Researcher: The target is ADP-ribosylation factor-like protein 16 from Naegleria. Its site is a largely helical surface with adjoining loops, where hydrophobic side chains lie among polar ones.

The target sequence is: MKKQNSVGGGIIGNSNNNASSSHHGIDVLMLGLQGSGKSFLIKQMKSRYRRKNRDDEIITDFNDDEDYLQNNDYLTFYDGLPTNGVNLDELIIGGKKKSKKIKLREVGGGIILTWHRYLDECKVVVFVIDSSCTIQLSSSCIELLNLLSIHGEHKPFIVVLNKRDAPSVFSSEIFQHFIKWNNVKENCKHIELIEVSALTGQNLHRLIESMDILIG

The starting design, a 68-residue minibinder, is: MTEEEYLKRKLKLIKQEMDNTPELIREVRADGDMSEEEKRELIRKLRNLLRDFEKLQRRSMKQYRAVS

Modeller: Every structure and outcome here is computed, and none has been confirmed by experiment. Binder helix 1 runs from target Leu113 past Ile142 to Lys180, while helix 2 covers target Phe170, Ser138 and Thr134. Each variant is compared with the working design, meaning the best so far.

Researcher: What happens with alanine in place of Asp52, in binder helix 2?

Modeller: Predicted affinity falls sharply. Asp52 rests against target Thr134 and Ile135, hydrogen bonding to the threonine and to the isoleucine's backbone. Alanine's methyl group can form neither bond, and the variant has no reliable placement on the target. This design may depend on that polar anchor.

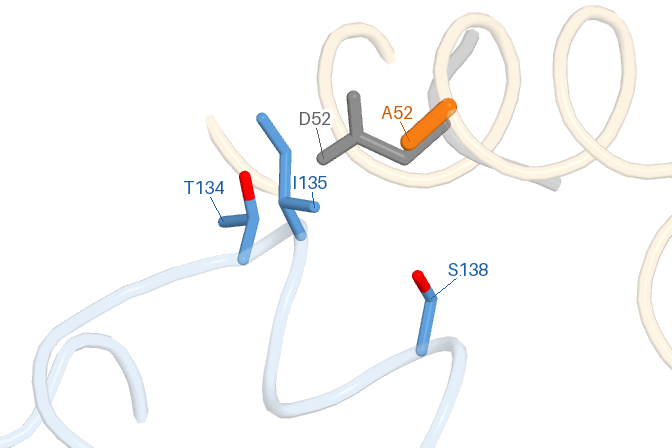
Alanine (orange) in place of binder Asp52 (gray), overlaid on the working design's pose, with target Thr134, Ile135 and Ser138 (blue). Dashes in these pictures mark polar contacts in a single prediction; some don't hold up in repeat predictions, and the text doesn't count them.

Researcher: And histidine in place of Glu17, in helix 1?

Modeller: The modelled interaction gets weaker. Glu17 lies against target Ile142 and Leu145, whereas histidine keeps only Leu145. The salt bridge from binder Glu23 to target Lys180 also goes, as does binder Asp52's hold on Ile135. A rigid ring may fit here less well than a flexible chain.

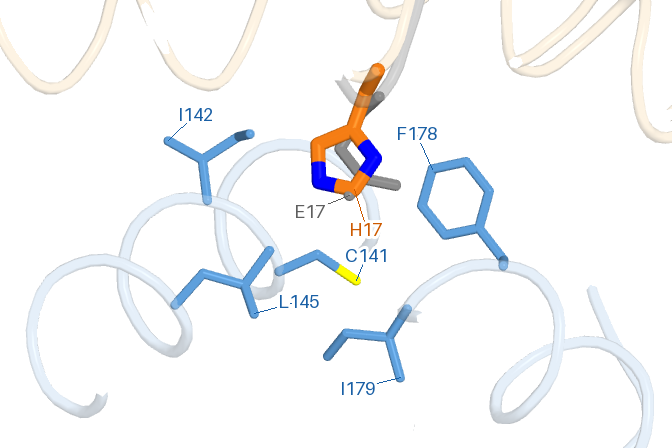
Histidine in place of binder Glu17, with target Ile142, Leu145 and Phe178.

Researcher: What about phenylalanine in place of Tyr6, early in helix 1?

Modeller: There is a large decrease in predicted affinity. Tyr6 sits against target Ile112, Leu113 and Glu143, and hydrogen bonds to that glutamate. With phenylalanine, the binding arrangement becomes uncertain. Since the swap removes only the hydroxyl, that hydrogen bond probably matters.

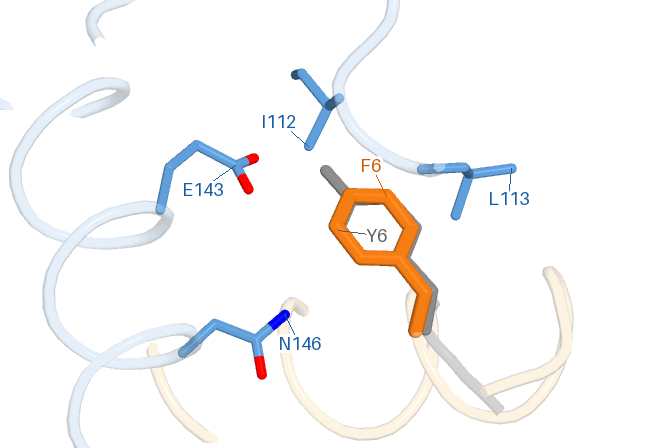
Phenylalanine in place of binder Tyr6, overlaid on the working design's pose, with target Ile112, Leu113 and Glu143.

Researcher: How does arginine in place of Lys45, in helix 2, fare?

Modeller: The modelled interaction gets much weaker. Lys45 touches target Val169 and Phe170 and hydrogen bonds to the Val169 backbone. Arginine keeps the bond and the Phe170 contact, but the binder shifts: its Leu42 and Leu46 leave target Phe170, and its Leu24 leaves target His177. The charge is unchanged, so the broader tip may be what disturbs the packing.

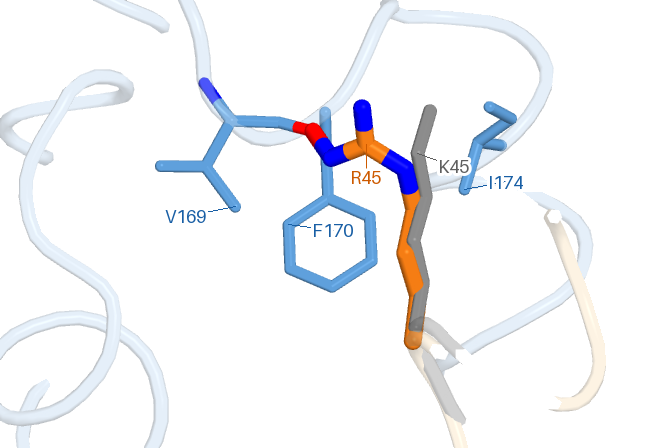
Arginine in place of binder Lys45, with the old binder overlaid on the new pose beside target Val169, Phe170 and Ile174.

Researcher: What does alanine in place of Arg9 do in helix 1?

Modeller: Predicted affinity decreases steeply. Arg9 hydrogen bonds to target Ser149 and leans on Ile150, while alanine only grazes Asn146. Binder Lys45 also stops packing against target Val169. Reaching this edge of the site seems to take a long side chain with a polar end.

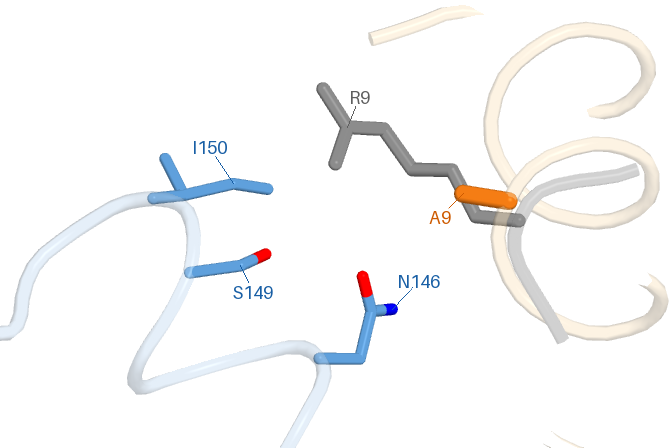
Alanine in place of binder Arg9, with target Asn146, Ser149 and Ile150.

Researcher: Suppose there is tyrosine in place of Ile14 in helix 1, and valine in place of Asn48 in helix 2?

Modeller: Together they make the modelled interaction far weaker. Ile14 makes a hydrophobic contact with target Ile142, and Asn48 just brushes Thr134. No dependable pose emerges for the variant. Tyrosine could crowd Ile142, but the two swaps cannot be judged separately.

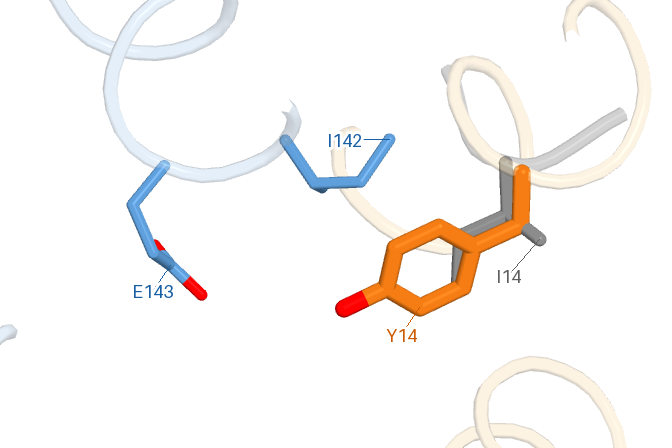
Tyrosine in place of binder Ile14, overlaid on the working design's pose, with target Ile142 and Glu143.

Researcher: And methionine in place of Tyr6 with alanine in place of Leu24, both in helix 1?

Modeller: Predicted affinity falls a long way, and the binder's position is unclear. Methionine lacks the ring and hydroxyl that Tyr6 presents to target Ile112, Leu113 and Glu143. Alanine lacks the bulk that Leu24 sets against target His177 and Phe178. Either loss, or both, could be responsible.

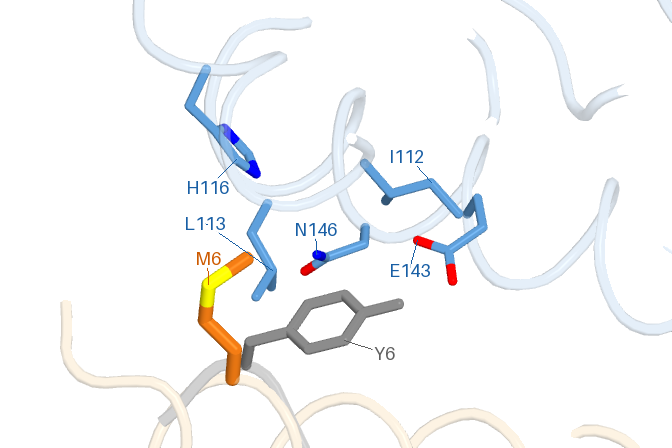
Methionine in place of binder Tyr6, with target Ile112, Leu113 and Glu143.

Researcher: What comes of tyrosine in place of Asp52?

Modeller: The modelled interaction becomes much weaker, with no trustworthy pose. Like alanine, tyrosine removes the carboxylate that bonds to target Thr134 and Ile135. A small and a large replacement both fare poorly, which suggests that the lost bonds matter more than size in this design.

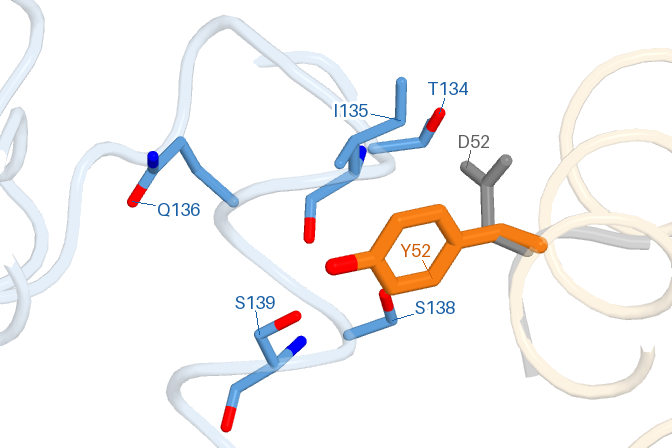
Tyrosine in place of binder Asp52, overlaid on the working design's pose, with target Thr134, Ile135 and Ser138.

Researcher: What about phenylalanine in place of Leu49 plus methionine in place of Phe53, in helix 2?

Modeller: Predicted affinity decreases greatly. Both original residues meet target Ser138 and Phe178, with Leu49 also reaching Phe170 and Phe53 reaching Ile142. The variant cannot be placed with confidence. Both replacements are hydrophobic, so shape probably counts, though neither swap can be singled out.

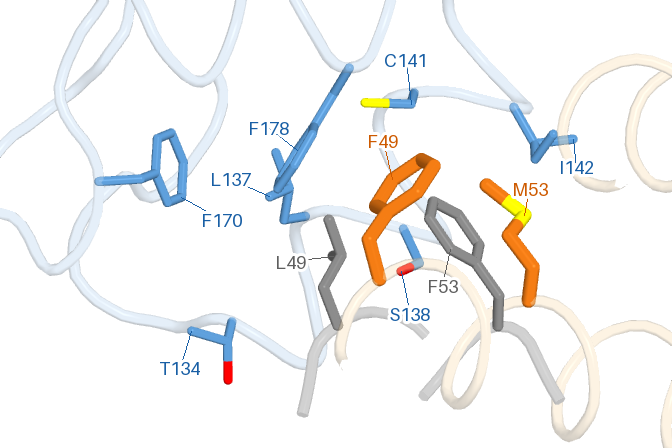
Phenylalanine and methionine in place of binder Leu49 and Phe53, with target Ser138, Ile142, Phe170 and Phe178.

Researcher: How about arginine in place of Glu17?

Modeller: That brings a steep fall in predicted affinity. Where glutamate fits against target Ile142 and Leu145, arginine yields no convincing arrangement. Its greater length, or its positive charge near target Lys180, may be unwelcome, but there are no reliable contacts to check.

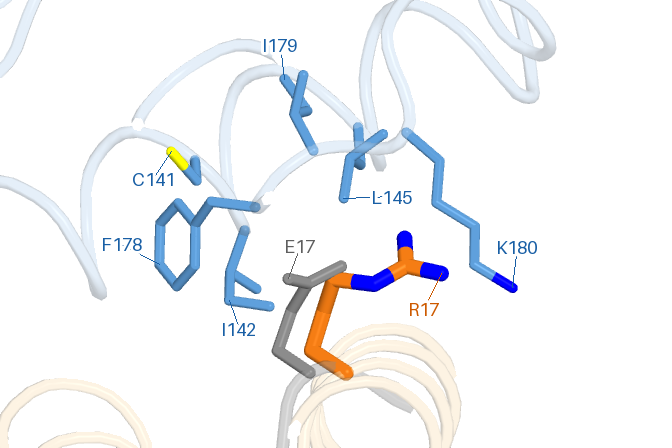
Arginine in place of binder Glu17, with target Ile142, Leu145 and Lys180.

Researcher: And asparagine in place of Tyr6?

Modeller: The modelled interaction is far weaker, and the pose is in doubt. Asparagine can hydrogen bond, but is probably too short to cover target Ile112 and Leu113 while reaching Glu143. Read alongside phenylalanine, it suggests that both ring and hydroxyl contribute.

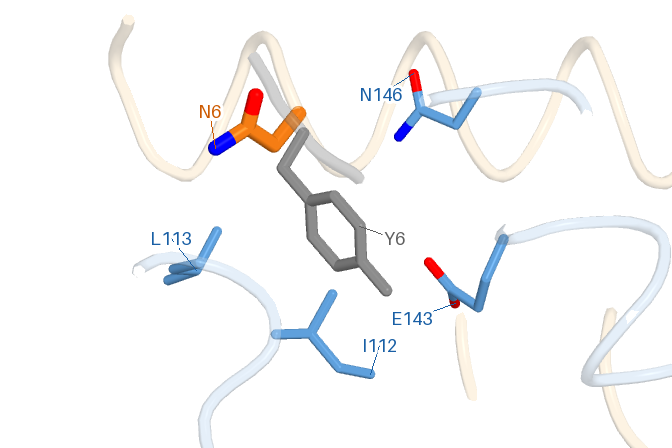
Asparagine in place of binder Tyr6, overlaid on the working design's pose, with target Ile112, Leu113 and Glu143.

Researcher: What about asparagine in place of Leu13 with glutamine in place of Glu17, both in helix 1?

Modeller: Predicted affinity rises, and both swaps enter the working design. Both positions still contact target Ile142 and Leu145, although position 13 gives up Asn146. New hydrogen bonds join binder Asn20 to the target Phe178 backbone and binder Glu27 to target His177, while binder Asp52 loses its bonds to Thr134 and Ile135. Glutamine keeps glutamate's shape without the charge, which may suit this hydrophobic patch, but the gain belongs to the pair.

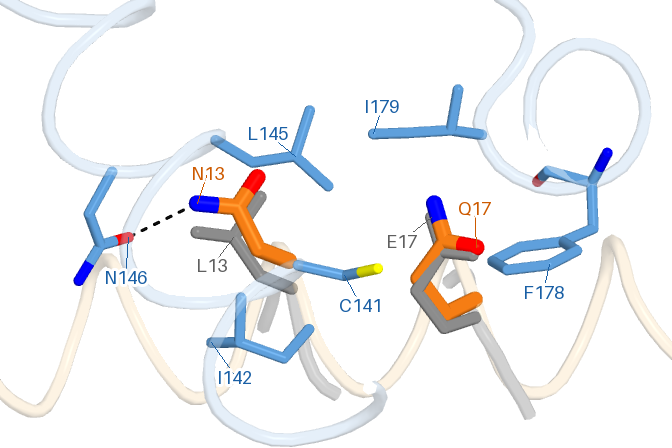
Asparagine and glutamine in place of binder Leu13 and Glu17, with target Ile142, Leu145, Asn146 and Phe178.

Researcher: On this working design, what does alanine in place of Asp52 do?

Modeller: The modelled interaction gets stronger, so Ala52 is carried forward. Asp52 by now only skims target Thr134, Ile135 and Ser138, and alanine lightly touches Thr134 and Ser138. Binder Leu49 gains contact with target Thr134, and binder Met1 with His116, though Glu27's bond to His177 goes. Once its hydrogen bonds are gone, aspartate plausibly pays for shedding water and gets little back. That would explain why the same swap is so costly in the starting design.

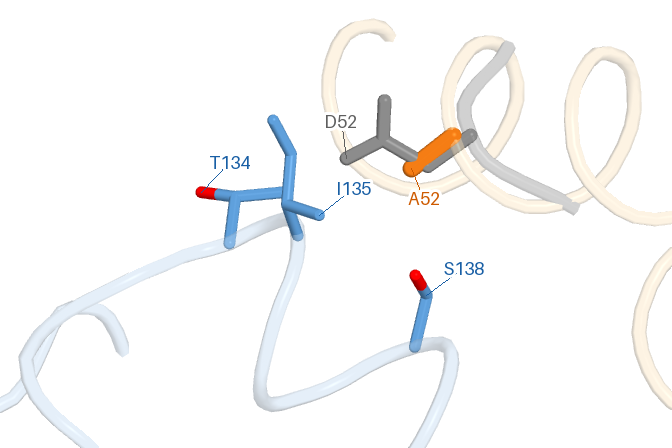
Alanine in place of binder Asp52, with target Thr134, Ile135 and Ser138.

Researcher: How does glutamate in place of Leu46, in helix 2, turn out?

Modeller: Predicted affinity falls heavily. Leu46 rests on target Phe170, whereas glutamate meets Phe178. Binder Leu24 gains target Lys180, but binder Met1, Arg9 and Lys10 lose their respective links to Ile150, Ser149 and Ile142. A charge among aromatic rings likely unsettles the wider interface.

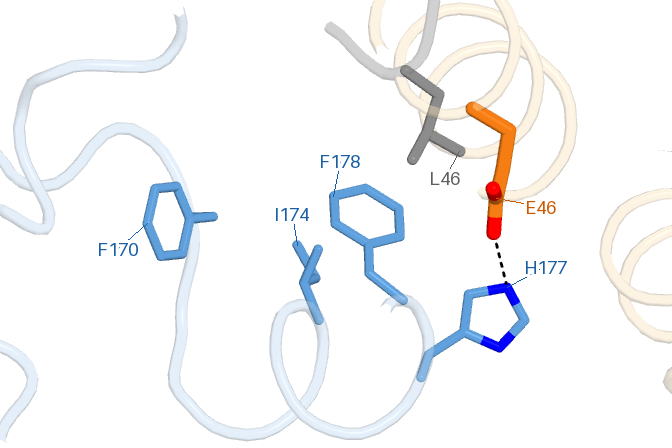
Glutamate in place of binder Leu46, with target Phe170, Ile174 and Phe178.

Researcher: And serine in place of Phe53?

Modeller: Predicted affinity decreases. Phe53 covers target Ser138 and Ile142. Serine instead hydrogen bonds to Ser138, as binder Gln17 now does too. However, binder Asn13 and Gln17 leave target Leu145, and binder Lys10 leaves Ile142. The new polar bonds apparently do not repay the lost packing.

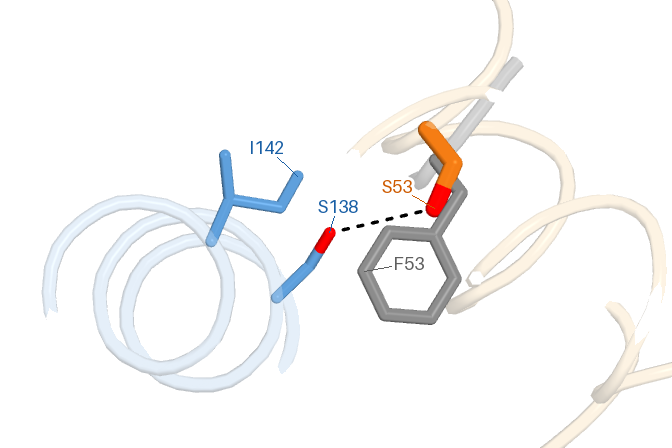
Serine in place of binder Phe53, with target Ser138 and Ile142.

Researcher: What happens with aspartate in place of Glu5, in helix 1, and tyrosine in place of Phe53?

Modeller: Predicted affinity is essentially unchanged, and neither swap is kept. Position 5 has no lasting target contact with either side chain. Tyrosine covers target Ser138 and Ile142 as phenylalanine does, and binder Tyr6 gains contact with target Asn146. Retaining the ring seems to preserve the fit.

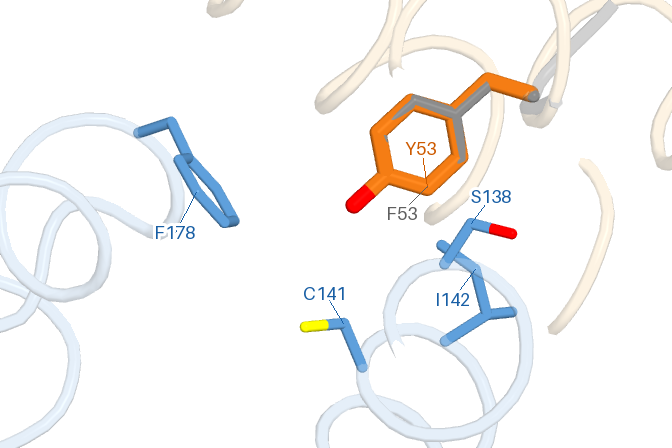
Tyrosine in place of binder Phe53, with target Ser138, Ile142 and Phe178.

Researcher: What about tyrosine in place of Gln17?

Modeller: The modelled interaction gets much weaker. Tyrosine keeps glutamine's contacts with target Ile142 and Leu145, adds Phe178 and Ile179, and hydrogen bonds to the Ile179 backbone. Binder Phe53 also gains Phe178. These contacts do not explain the result, although histidine and arginine likewise suggest that bulk is poorly tolerated here.

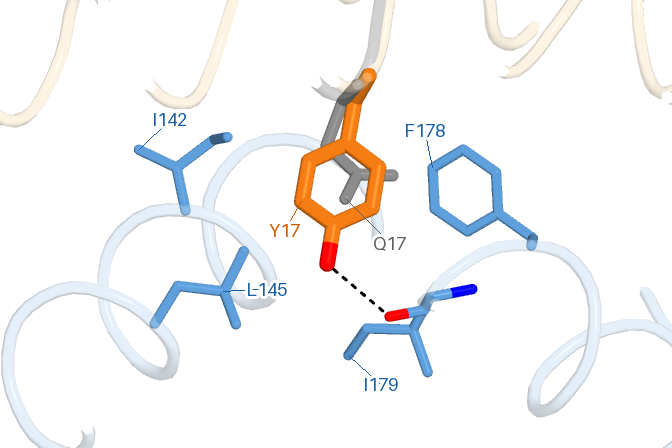
Tyrosine in place of binder Gln17, with target Ile142, Leu145, Phe178 and Ile179.

Researcher: Which design is best overall?

Modeller: It has asparagine in place of Leu13, glutamine in place of Glu17 and alanine in place of Asp52. Its predicted affinity is far above the starting design's, and its interface is modelled with confidence.

Its sequence is: MTEEEYLKRKLKNIKQQMDNTPELIREVRADGDMSEEEKRELIRKLRNLLRAFEKLQRRSMKQYRAVS

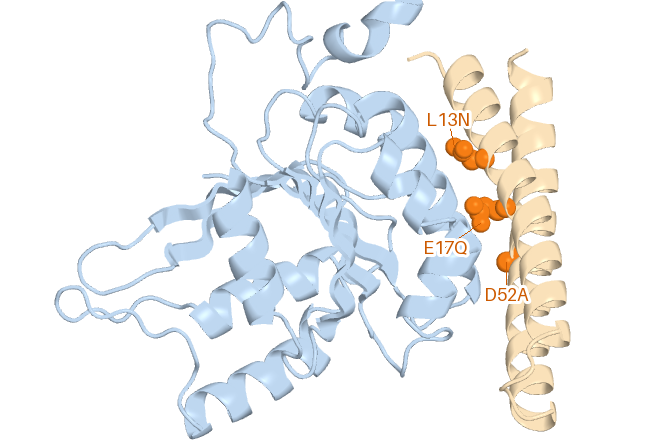
The whole final complex, with the target pale blue, the binder pale orange and the side chains that differ from the start as orange spheres.

Researcher: What does this target want from a binder?

Modeller: On helix 1, the predictions favor Tyr6, with its ring against target Ile112 and Leu113 and its hydroxyl at Glu143, and the long Arg9 reaching target Ser149 and Ile150. They favor the neutral amides Asn13 and Gln17, as a pair, over target Ile142 and Leu145. Binder Lys10 and Glu23 form salt bridges with target Glu143 and Lys180, and binder Ile14 and Leu24 add hydrophobic packing, though no variant isolates their roles.

On helix 2, they favor Lys45 at the target Val169 backbone, hydrophobic Leu46 on Phe170, and an aromatic ring at position 53 over Ser138 and Ile142, with binder Leu49 packed between them. Position 52 depends on context: aspartate is preferred while it hydrogen bonds to the target, and alanine once it does not.

The predictions argue against replacing Tyr6, shortening Arg9, or introducing bulk at 17, arginine at 45, a negative charge at 46 or a small polar residue at 53. Overall, they favor well-fitted hydrophobic packing held by precisely placed polar groups over simply adding contacts.